# Side-chain changes in an antibody Fv directed at a DUF4304 protein

The target was a DUF4304 domain-containing protein from Actinopolyspora: MGQAQDVLAEMLRDDVAPALRELGLKGSGKRYRLPSREYLAEIGIQSSLSSSSEWLKFTVNVSVIHRAGYKELRESRTHLPERPSPNTMYSTSCQWQQRLGKLVDGQDRWWVLDAEGESRQEVAADLVAAVRDAGLPALRARIEGAA

The starting Fv, with heavy (HC) and light (LC) chains each numbered sequentially, was: VH: EVQLQQSGAELVKPGASVKLSCTASGFNITSRSIHWVKQRPEQGLEWIGRIYAGDGNIKYDPKFQGKATITADTSSNTAYLQLSSLTSEDTAVYYCARGIWEKYWGQGTTLTVSS VL: DIVLTQSQKFMSTSVGDRVSVTCKASQNVANLLAWYQQKPGQSPKALIYSATRRFSGVPDRFTGSGSGTDFTLTISNVQSEDLAEYFCQQIYEYPLTFGGGTKLEIK

Computed backbone of the complex, before any changes:
Amino acid sequence: MGQAQDVLAEMLRDDVAPALRELGLKGSGKRYRLPSREYLAEIGIQSSLSSSSEWLKFTVNVSVIHRAGYKELRESRTHLPERPSPNTMYSTSCQWQQRLGKLVDGQDRWWVLDAEGESRQEVAADLVAAVRDAGLPALRARIEGAA
Amino acid sequence: EVQLQQSGAELVKPGASVKLSCTASGFNITSRSIHWVKQRPEQGLEWIGRIYAGDGNIKYDPKFQGKATITADTSSNTAYLQLSSLTSEDTAVYYCARGIWEKYWGQGTTLTVSS
Amino acid sequence: DIVLTQSQKFMSTSVGDRVSVTCKASQNVANLLAWYQQKPGQSPKALIYSATRRFSGVPDRFTGSGSGTDFTLTISNVQSEDLAEYFCQQIYEYPLTFGGGTKLEIK
């Protein structure tokens, strides 16, 4: 029997990551970036803390961090990680973050996978479409607009 | 073919205990959770809890803690719901169902608690 | 606990009509809501998952919509076999909860 976490990992590795890389993103697993010198522009997958081996739910965060601004923030808040996560909001002074579902249609969205992987193909296709049609355009607008 | 076969109707006295069964065919209960749901006329459906026999994890609605005990026997591919200290409020149809969005349901077991 | 309220306990309609069953959640459940049909004397049957997606074999006249707290099951071109009670369910958090049900009568 597969565990739901194994299904998620396999889906991300085999179905999602290749498609996101075709769109110009770099990365693997739960973390993908749009290359930029000035910004850390990323897509992060966030699993629910209530996940079990039977099933899990996850959501997706879209995050743009101004690299110089984050470095400056770390000087005054020295406990912050050297590499920030797209799934954490650190400061609005240097970061914009939004849920992917809200970018798609204004509503929070979670995806569900079970240990047997029955919905895996549908979930992968929906996730890739949401990134292509909403997430990636938002990242591009933020790194180009320097807002 | 996926099926959930539930045990037959029960007529029991207040204060007793009863153990209802749900036997799966067409899948192994270690691969999906088995959920228990109570239905009384005019009061709708109440989720009691579930067991995922694959890792032994059990969840209950707090309202049924102490009333309900959910177990499974993987060798017989059967889940169980035990109800203790029965009262007239326990008179209901009890369903088992497979999975998080309950696509497959048993036929239901009618429990009547009567003096 | 997340309370799901189906404000209409009973609805009456005719073959060929369009009818909408509503479900309101006491807090945000995102898209993690399902709809069930229960015909008299039968076990519940799943119709819709993830708020908008039909299970295989469910006729396309059944449509789910909404997200967050406000959800709707719409039945277009109602058929006589749609005589049933309809329930919503959330899986956003434990305990899993159901709406109180809406009984649809066909004239």

Every structure and binding effect described here was predicted by computation, and none was measured.

## 1. HC Arg32 and Ser33

The first candidate changed HC arginine 32 to tyrosine and HC serine 33 to aspartate. The arginine had formed salt bridges with target Asp114, Glu116 and Glu118, and the serine had hydrogen-bonded to target Glu54. Following these changes, the Fv was predicted to bind less tightly than the starting design. No reliable pose emerged. Removing a positive charge and adding a negative one probably suited this acidic surface poorly.

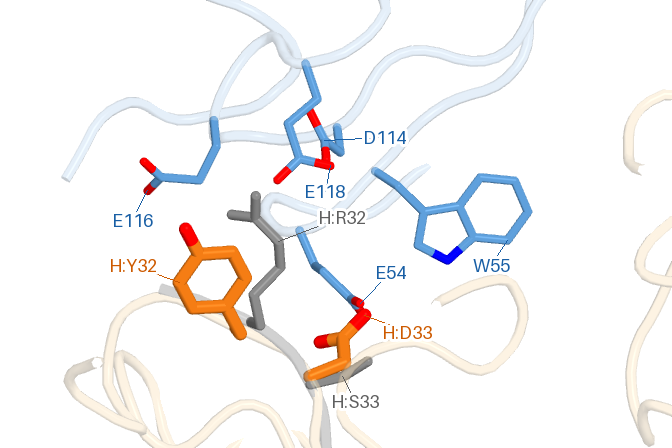
HC arginine 32 to tyrosine and serine 33 to aspartate, overlaid on the earlier pose near target Glu54, Asp114, Glu116 and Glu118, with old side chains gray, new ones orange and target residues blue. Throughout, dashed lines are the polar contacts of just the one model drawn; the discussion ignores those that don't recur across predictions.

## 2. HC Ser31 and Asp55

HC serine 31, which grazed target Glu116, was changed to methionine, and HC aspartate 55, hydrogen-bonded to target Ser53, to alanine. The candidate was a far weaker predicted binder than the running best and could not be placed with confidence. Added bulk or the lost hydrogen bond could have been responsible.

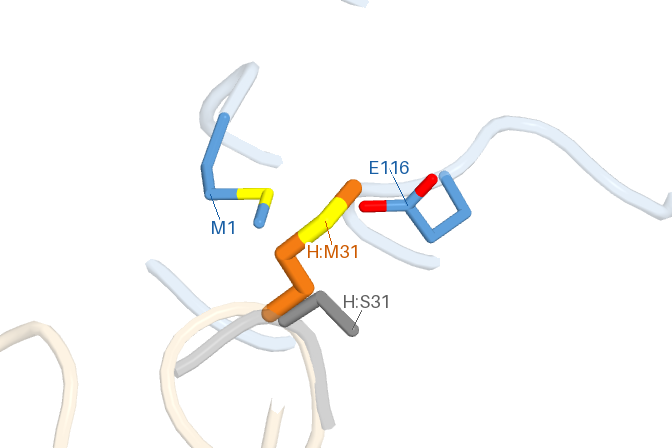
HC serine 31 to methionine, overlaid on the earlier pose near target Met1 and Glu116.

## 3. HC Arg32 and LC Tyr92

HC arginine 32 to tyrosine, again removing the partner of the acidic cluster, was paired with LC tyrosine 92 to lysine, where the backbone had bonded to target Lys57. The predicted consequence for complex formation was a large loss, with no dependable pose. Besides forfeiting salt bridges, the pair may have brought like charges together at target Lys57.

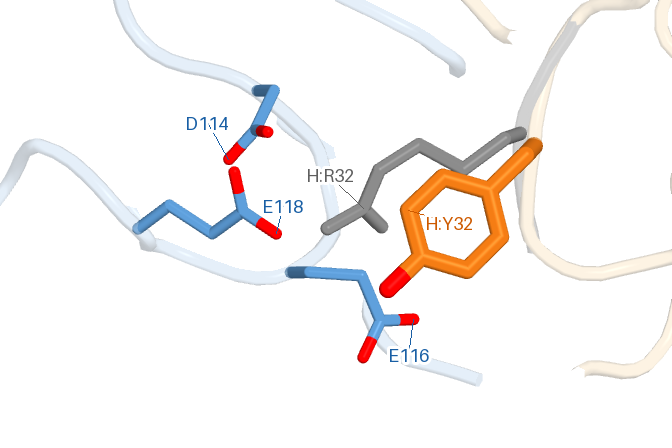
HC arginine 32 to tyrosine, overlaid on the earlier pose near target Asp114, Glu116 and Glu118.

## 4. LC Tyr94

LC tyrosine 94, hydrogen-bonded to target Trp55, was changed to glutamate. Predicted affinity decreased relative to the running best, and the pose was uncertain. In this background, glutamate apparently did not make up for the tyrosine contact.

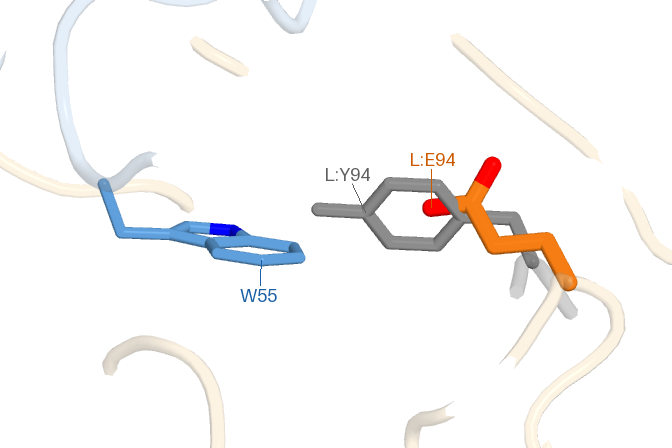
LC tyrosine 94 to glutamate, beside target Trp55.

## 5. LC Ala30

LC alanine 30, which rested against target Asp108, was changed to histidine. This yielded a much looser predicted binder with no trustworthy pose. The ring may have been too large to sit against that loop.

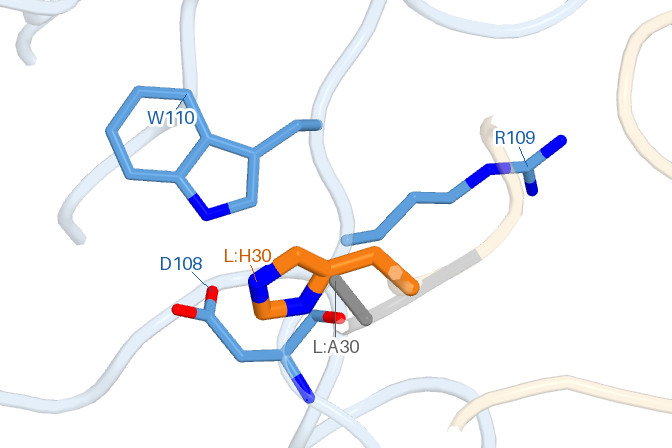
LC alanine 30 to histidine, beside target Asp108, Arg109 and Trp110.

## 6. HC Ser33 and LC Tyr92

HC serine 33 was changed to alanine and LC tyrosine 92 to tryptophan. They had hydrogen-bonded to target Glu54 and, through the backbone, target Lys57, respectively. With these changes, predicted affinity climbed sharply, and the candidate became the running best.

HC Ala33 still packed against target Glu54, which gained a hydrogen bond from HC His35. LC Trp92 kept the backbone bond and added packing against target Lys57 and Trp110. The broad indole plausibly suited the lysine's aliphatic stem and the neighbouring ring, although neither change was tested alone.

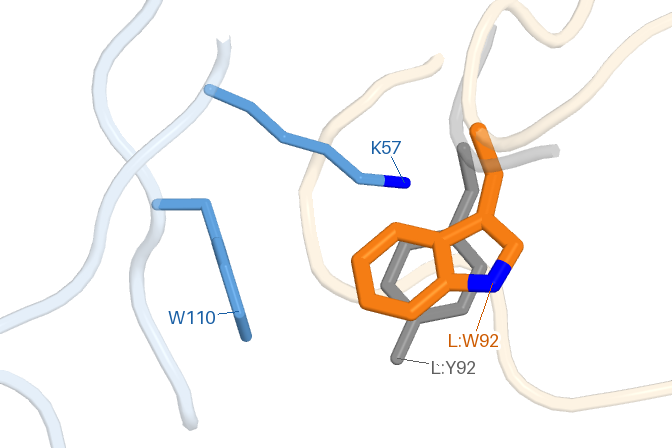
LC tyrosine 92 to tryptophan, beside target Lys57 and Trp110.

## 7. HC Asp55 and Ile100

HC aspartate 55, bonded to target Ser53, was changed to glutamate, and HC isoleucine 100, packed against target Trp55, to proline. Following these changes, the Fv was expected to bind far less tightly, and its placement was unreliable. The longer acid may have overshot the serine, or proline may have distorted CDR-H3.

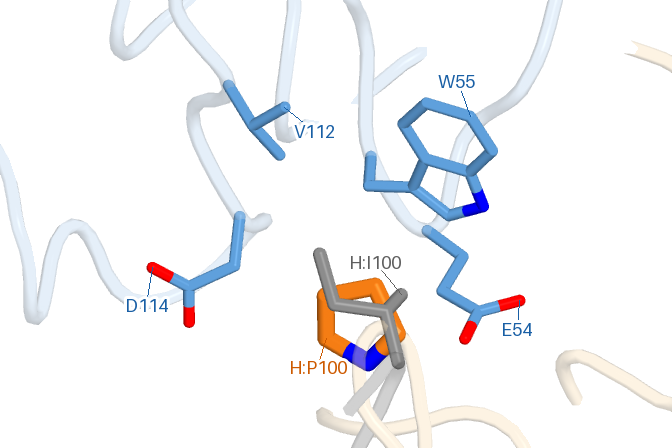
HC isoleucine 100 to proline, near target Glu54, Trp55, Val112 and Asp114.

## 8. LC Arg53 and Tyr94

LC arginine 53 was changed to aspartate and LC tyrosine 94 to isoleucine. The arginine had formed salt bridges with target Glu122 and Asp126, despite lying near target Arg109, and the tyrosine had bonded to target Trp55. This was a weaker predicted binder than the running best.

Neither new residue held a steady contact, and packing was lost between HC Ser31 and target Glu116 and between LC Ile91 and target Trp55. The acidic helix probably repelled the aspartate.

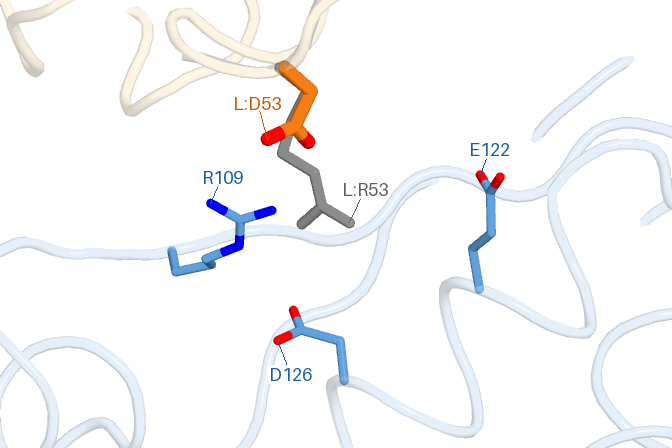
LC arginine 53 to aspartate, near target Arg109, Glu122 and Asp126.

## 9. LC Arg53

LC arginine 53, still paired with target Glu122 and Asp126, was changed to tyrosine. The computed consequence was a large loss of binding, without a credible pose. This single change suggested that the salt bridges outweighed any repulsion from target Arg109.

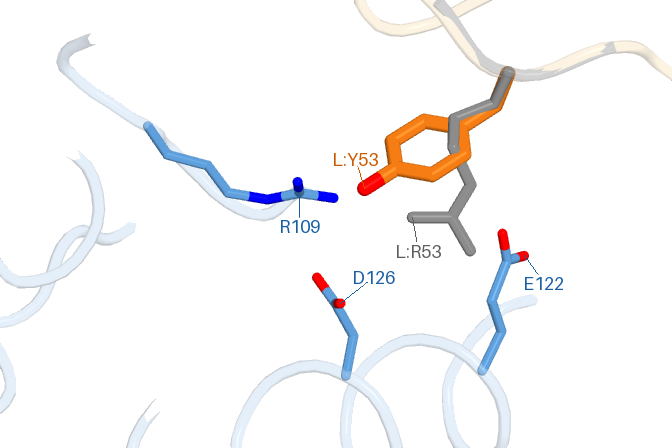
LC arginine 53 to tyrosine, overlaid on the earlier pose near target Arg109, Glu122 and Asp126.

## 10. LC Leu32 and Trp92

LC leucine 32 and LC tryptophan 92 were each changed to glutamate. Both had packed against target Lys57 and Trp110, and the leucine also against target Val112. Predicted affinity decreased steeply, and no pose was well supported. Despite the lysine's charge, this patch seemed to need nonpolar cover.

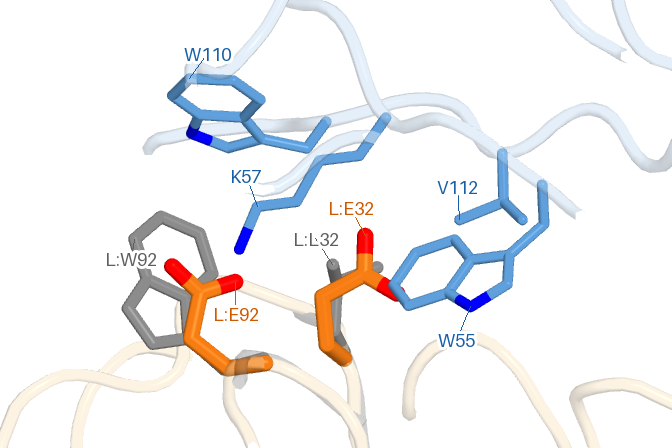
LC leucine 32 and tryptophan 92 to glutamate, overlaid on the earlier pose near target Trp55, Lys57, Trp110 and Val112.

## 11. LC Tyr49 and Trp92

LC tyrosine 49, which bonded to and leaned on target Glu122, was changed to arginine, and LC tryptophan 92, against target Lys57 and Trp110, to phenylalanine. These changes yielded a predicted binder about equivalent to the running best, and were not kept.

LC Arg49 formed a salt bridge with target Glu122 and LC Phe92 preserved the tryptophan's contacts, while HC Ser31 lost its packing against target Glu116. Each replacement seemed to fill its predecessor's role, though opposing effects could have cancelled.

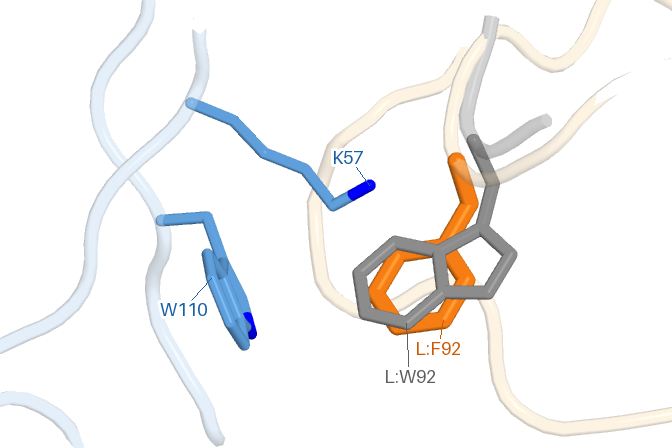
LC tryptophan 92 to phenylalanine, beside target Lys57 and Trp110.

## 12. HC Ser31 and Lys103

HC serine 31, against target Glu116, was changed to phenylalanine, and HC lysine 103, which brushed target Glu118, to asparagine. Here, predicted affinity fell markedly and the pose was unresolved. Crowding at position 31 or less positive charge near the acidic loop could explain this.

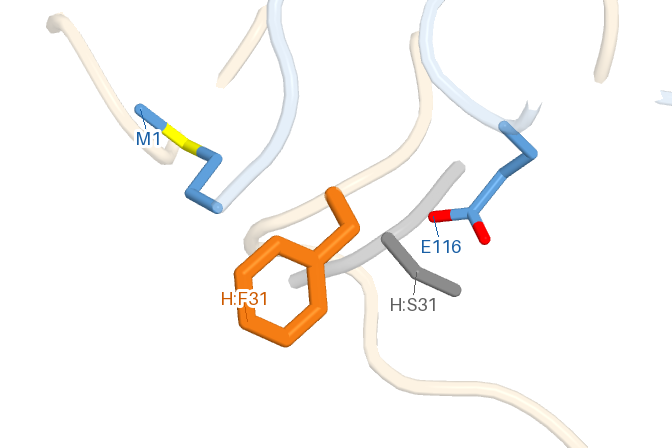
HC serine 31 to phenylalanine, near target Met1 and Glu116.

## 13. HC Ile100 and LC Tyr94

HC isoleucine 100 was changed to valine and LC tyrosine 94 to glutamate. Both had contacted target Trp55, by packing and hydrogen bonding respectively. Following these changes, the Fv was predicted to bind more tightly, and it became the running best.

HC Val100 kept the packing, while LC Glu94 bonded to target Ser51. HC Arg50 and Asn57 gained bonds to that serine, and HC Asp55 to the backbone of target Ser53. Target Glu54 lost its links to HC His35 and Arg50. The fit had apparently shifted toward the serine-rich loop. Since LC Glu94 alone had scored worse in the starting design, its effect probably depended on the valine or the changes kept from candidate 6.

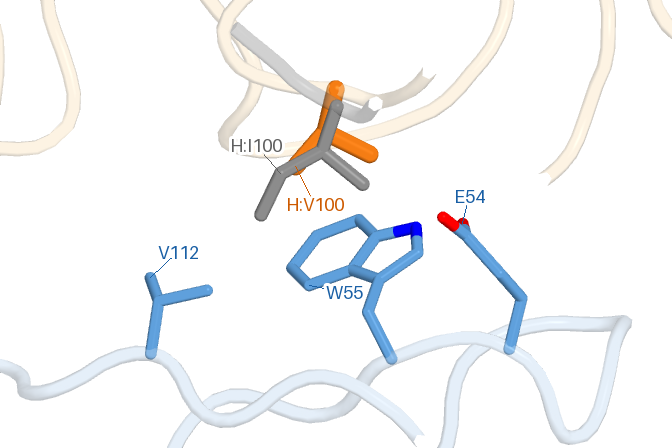
HC isoleucine 100 to valine, near target Glu54, Trp55 and Val112.

## 14. HC Tyr52

HC tyrosine 52, packed against target Ser52 and Glu54, was changed to lysine. The candidate was a far weaker predicted binder than the running best.

The lysine packed against target Ser52 and bonded to its backbone, but no longer covered target Glu54. HC Arg32 and Arg98 gained salt bridges to target Glu116, while HC Ser31 lost its packing there. HC Arg32 released target Glu118, and HC Asp55 the backbone of target Ser53. The flat ring had probably steadied this loop in a way that a flexible chain could not.

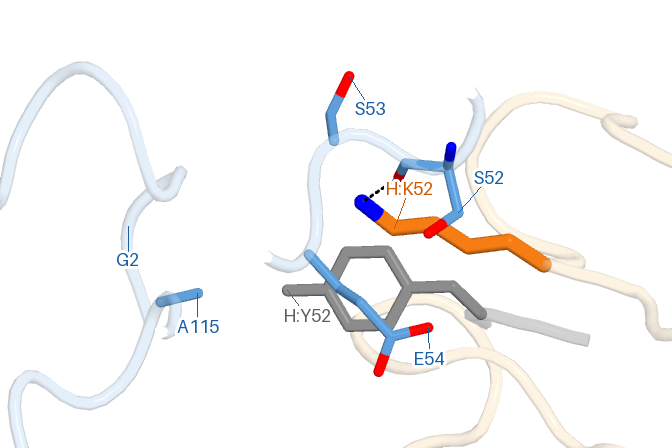
HC tyrosine 52 to lysine, near target Gly2, Ser52, Ser53, Glu54 and Ala115.

## 15. HC Arg50

HC arginine 50, by now hydrogen-bonded to target Ser51, was changed to histidine. The predicted consequence was a gain in binding, and the candidate became the running best. The histidine only skimmed target Ser51 and Ser52, so contacts did not explain the gain. A long, charged side chain may have been costly to bury without its former salt bridge to target Glu54.

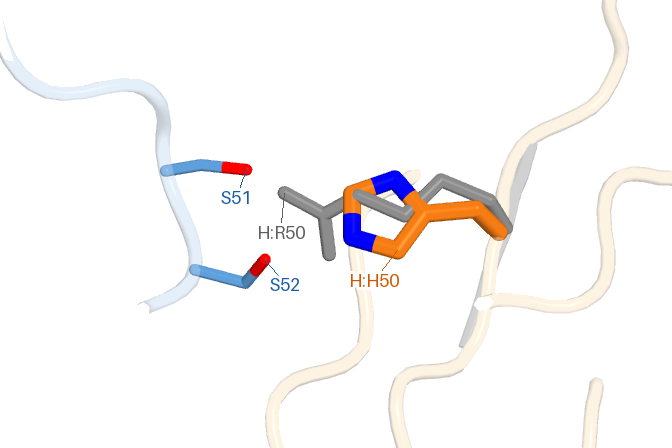
HC arginine 50 to histidine, beside target Ser51 and Ser52.

## 16. LC Leu32 and Tyr49

LC leucine 32, against target Lys57, Trp110 and Val112, was changed to tyrosine, and LC tyrosine 49, bonded to target Glu122, to histidine. Predicted affinity decreased greatly, and no convincing pose was found. Tyrosine may have overfilled the leucine's site, or histidine may have fallen short of the glutamate.

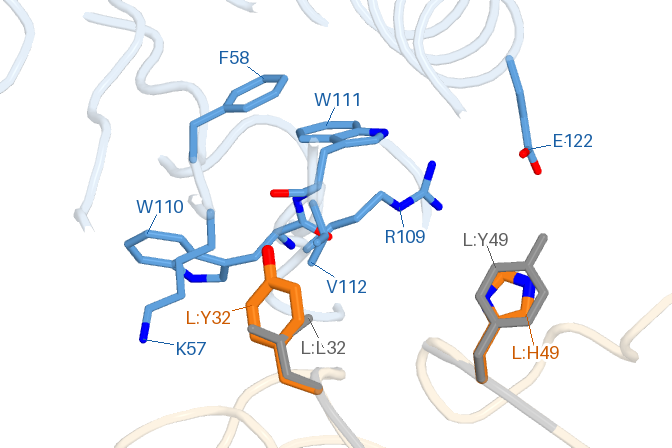
LC leucine 32 to tyrosine and tyrosine 49 to histidine, overlaid on the earlier pose near target Lys57, Trp110, Val112 and Glu122.

## What the predictions favored

Candidate 15 was the best overall, carrying HC Ala33, His50 and Val100 with LC Trp92 and Glu94. It had a confidently modelled interface and far stronger predicted binding than the starting design.

Its sequence was: VH: EVQLQQSGAELVKPGASVKLSCTASGFNITSRAIHWVKQRPEQGLEWIGHIYAGDGNIKYDPKFQGKATITADTSSNTAYLQLSSLTSEDTAVYYCARGVWEKYWGQGTTLTVSS VL: DIVLTQSQKFMSTSVGDRVSVTCKASQNVANLLAWYQQKPGQSPKALIYSATRRFSGVPDRFTGSGSGTDFTLTISNVQSEDLAEYFCQQIWEEPLTFGGGTKLEIK

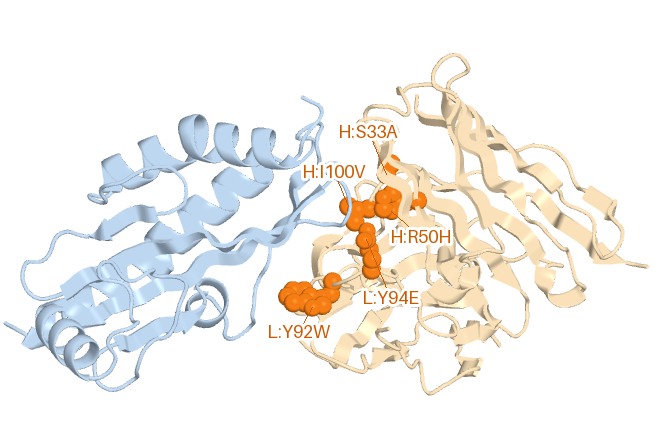
The final complex, with the target pale blue, the binder pale orange and side chains differing from the start as orange spheres.

The predictions favored positive charge against the target's acidic regions. HC Arg32 paired with target Glu54, Asp114 and Glu118, HC Arg98 with target Glu118, and LC Arg53 with target Glu122 and Asp126. LC Tyr49 added a hydrogen bond to target Glu122.

Target Lys57, Trp110 and Val112 favored nonpolar cover, supplied by leucine at LC 32 and tryptophan, or possibly phenylalanine, at LC 92. Target Trp55 took the aliphatic HC Val100 and LC Ile91. The target loop from Ser51 to Glu54 suited the ring of HC Tyr52, the small HC Ala33, and hydrogen bonds from HC Asp55, HC Asn57 and, in this background, LC Glu94, with histidine preferred to arginine at HC 50.

Single changes argued against bulk at LC 30, lysine at HC 52 and losing the arginine at LC 53. Paired changes argued, less decisively, against replacing HC Arg32 or Asp55, enlarging HC Ser31, proline at HC 100, and charge at LC 32 or 92.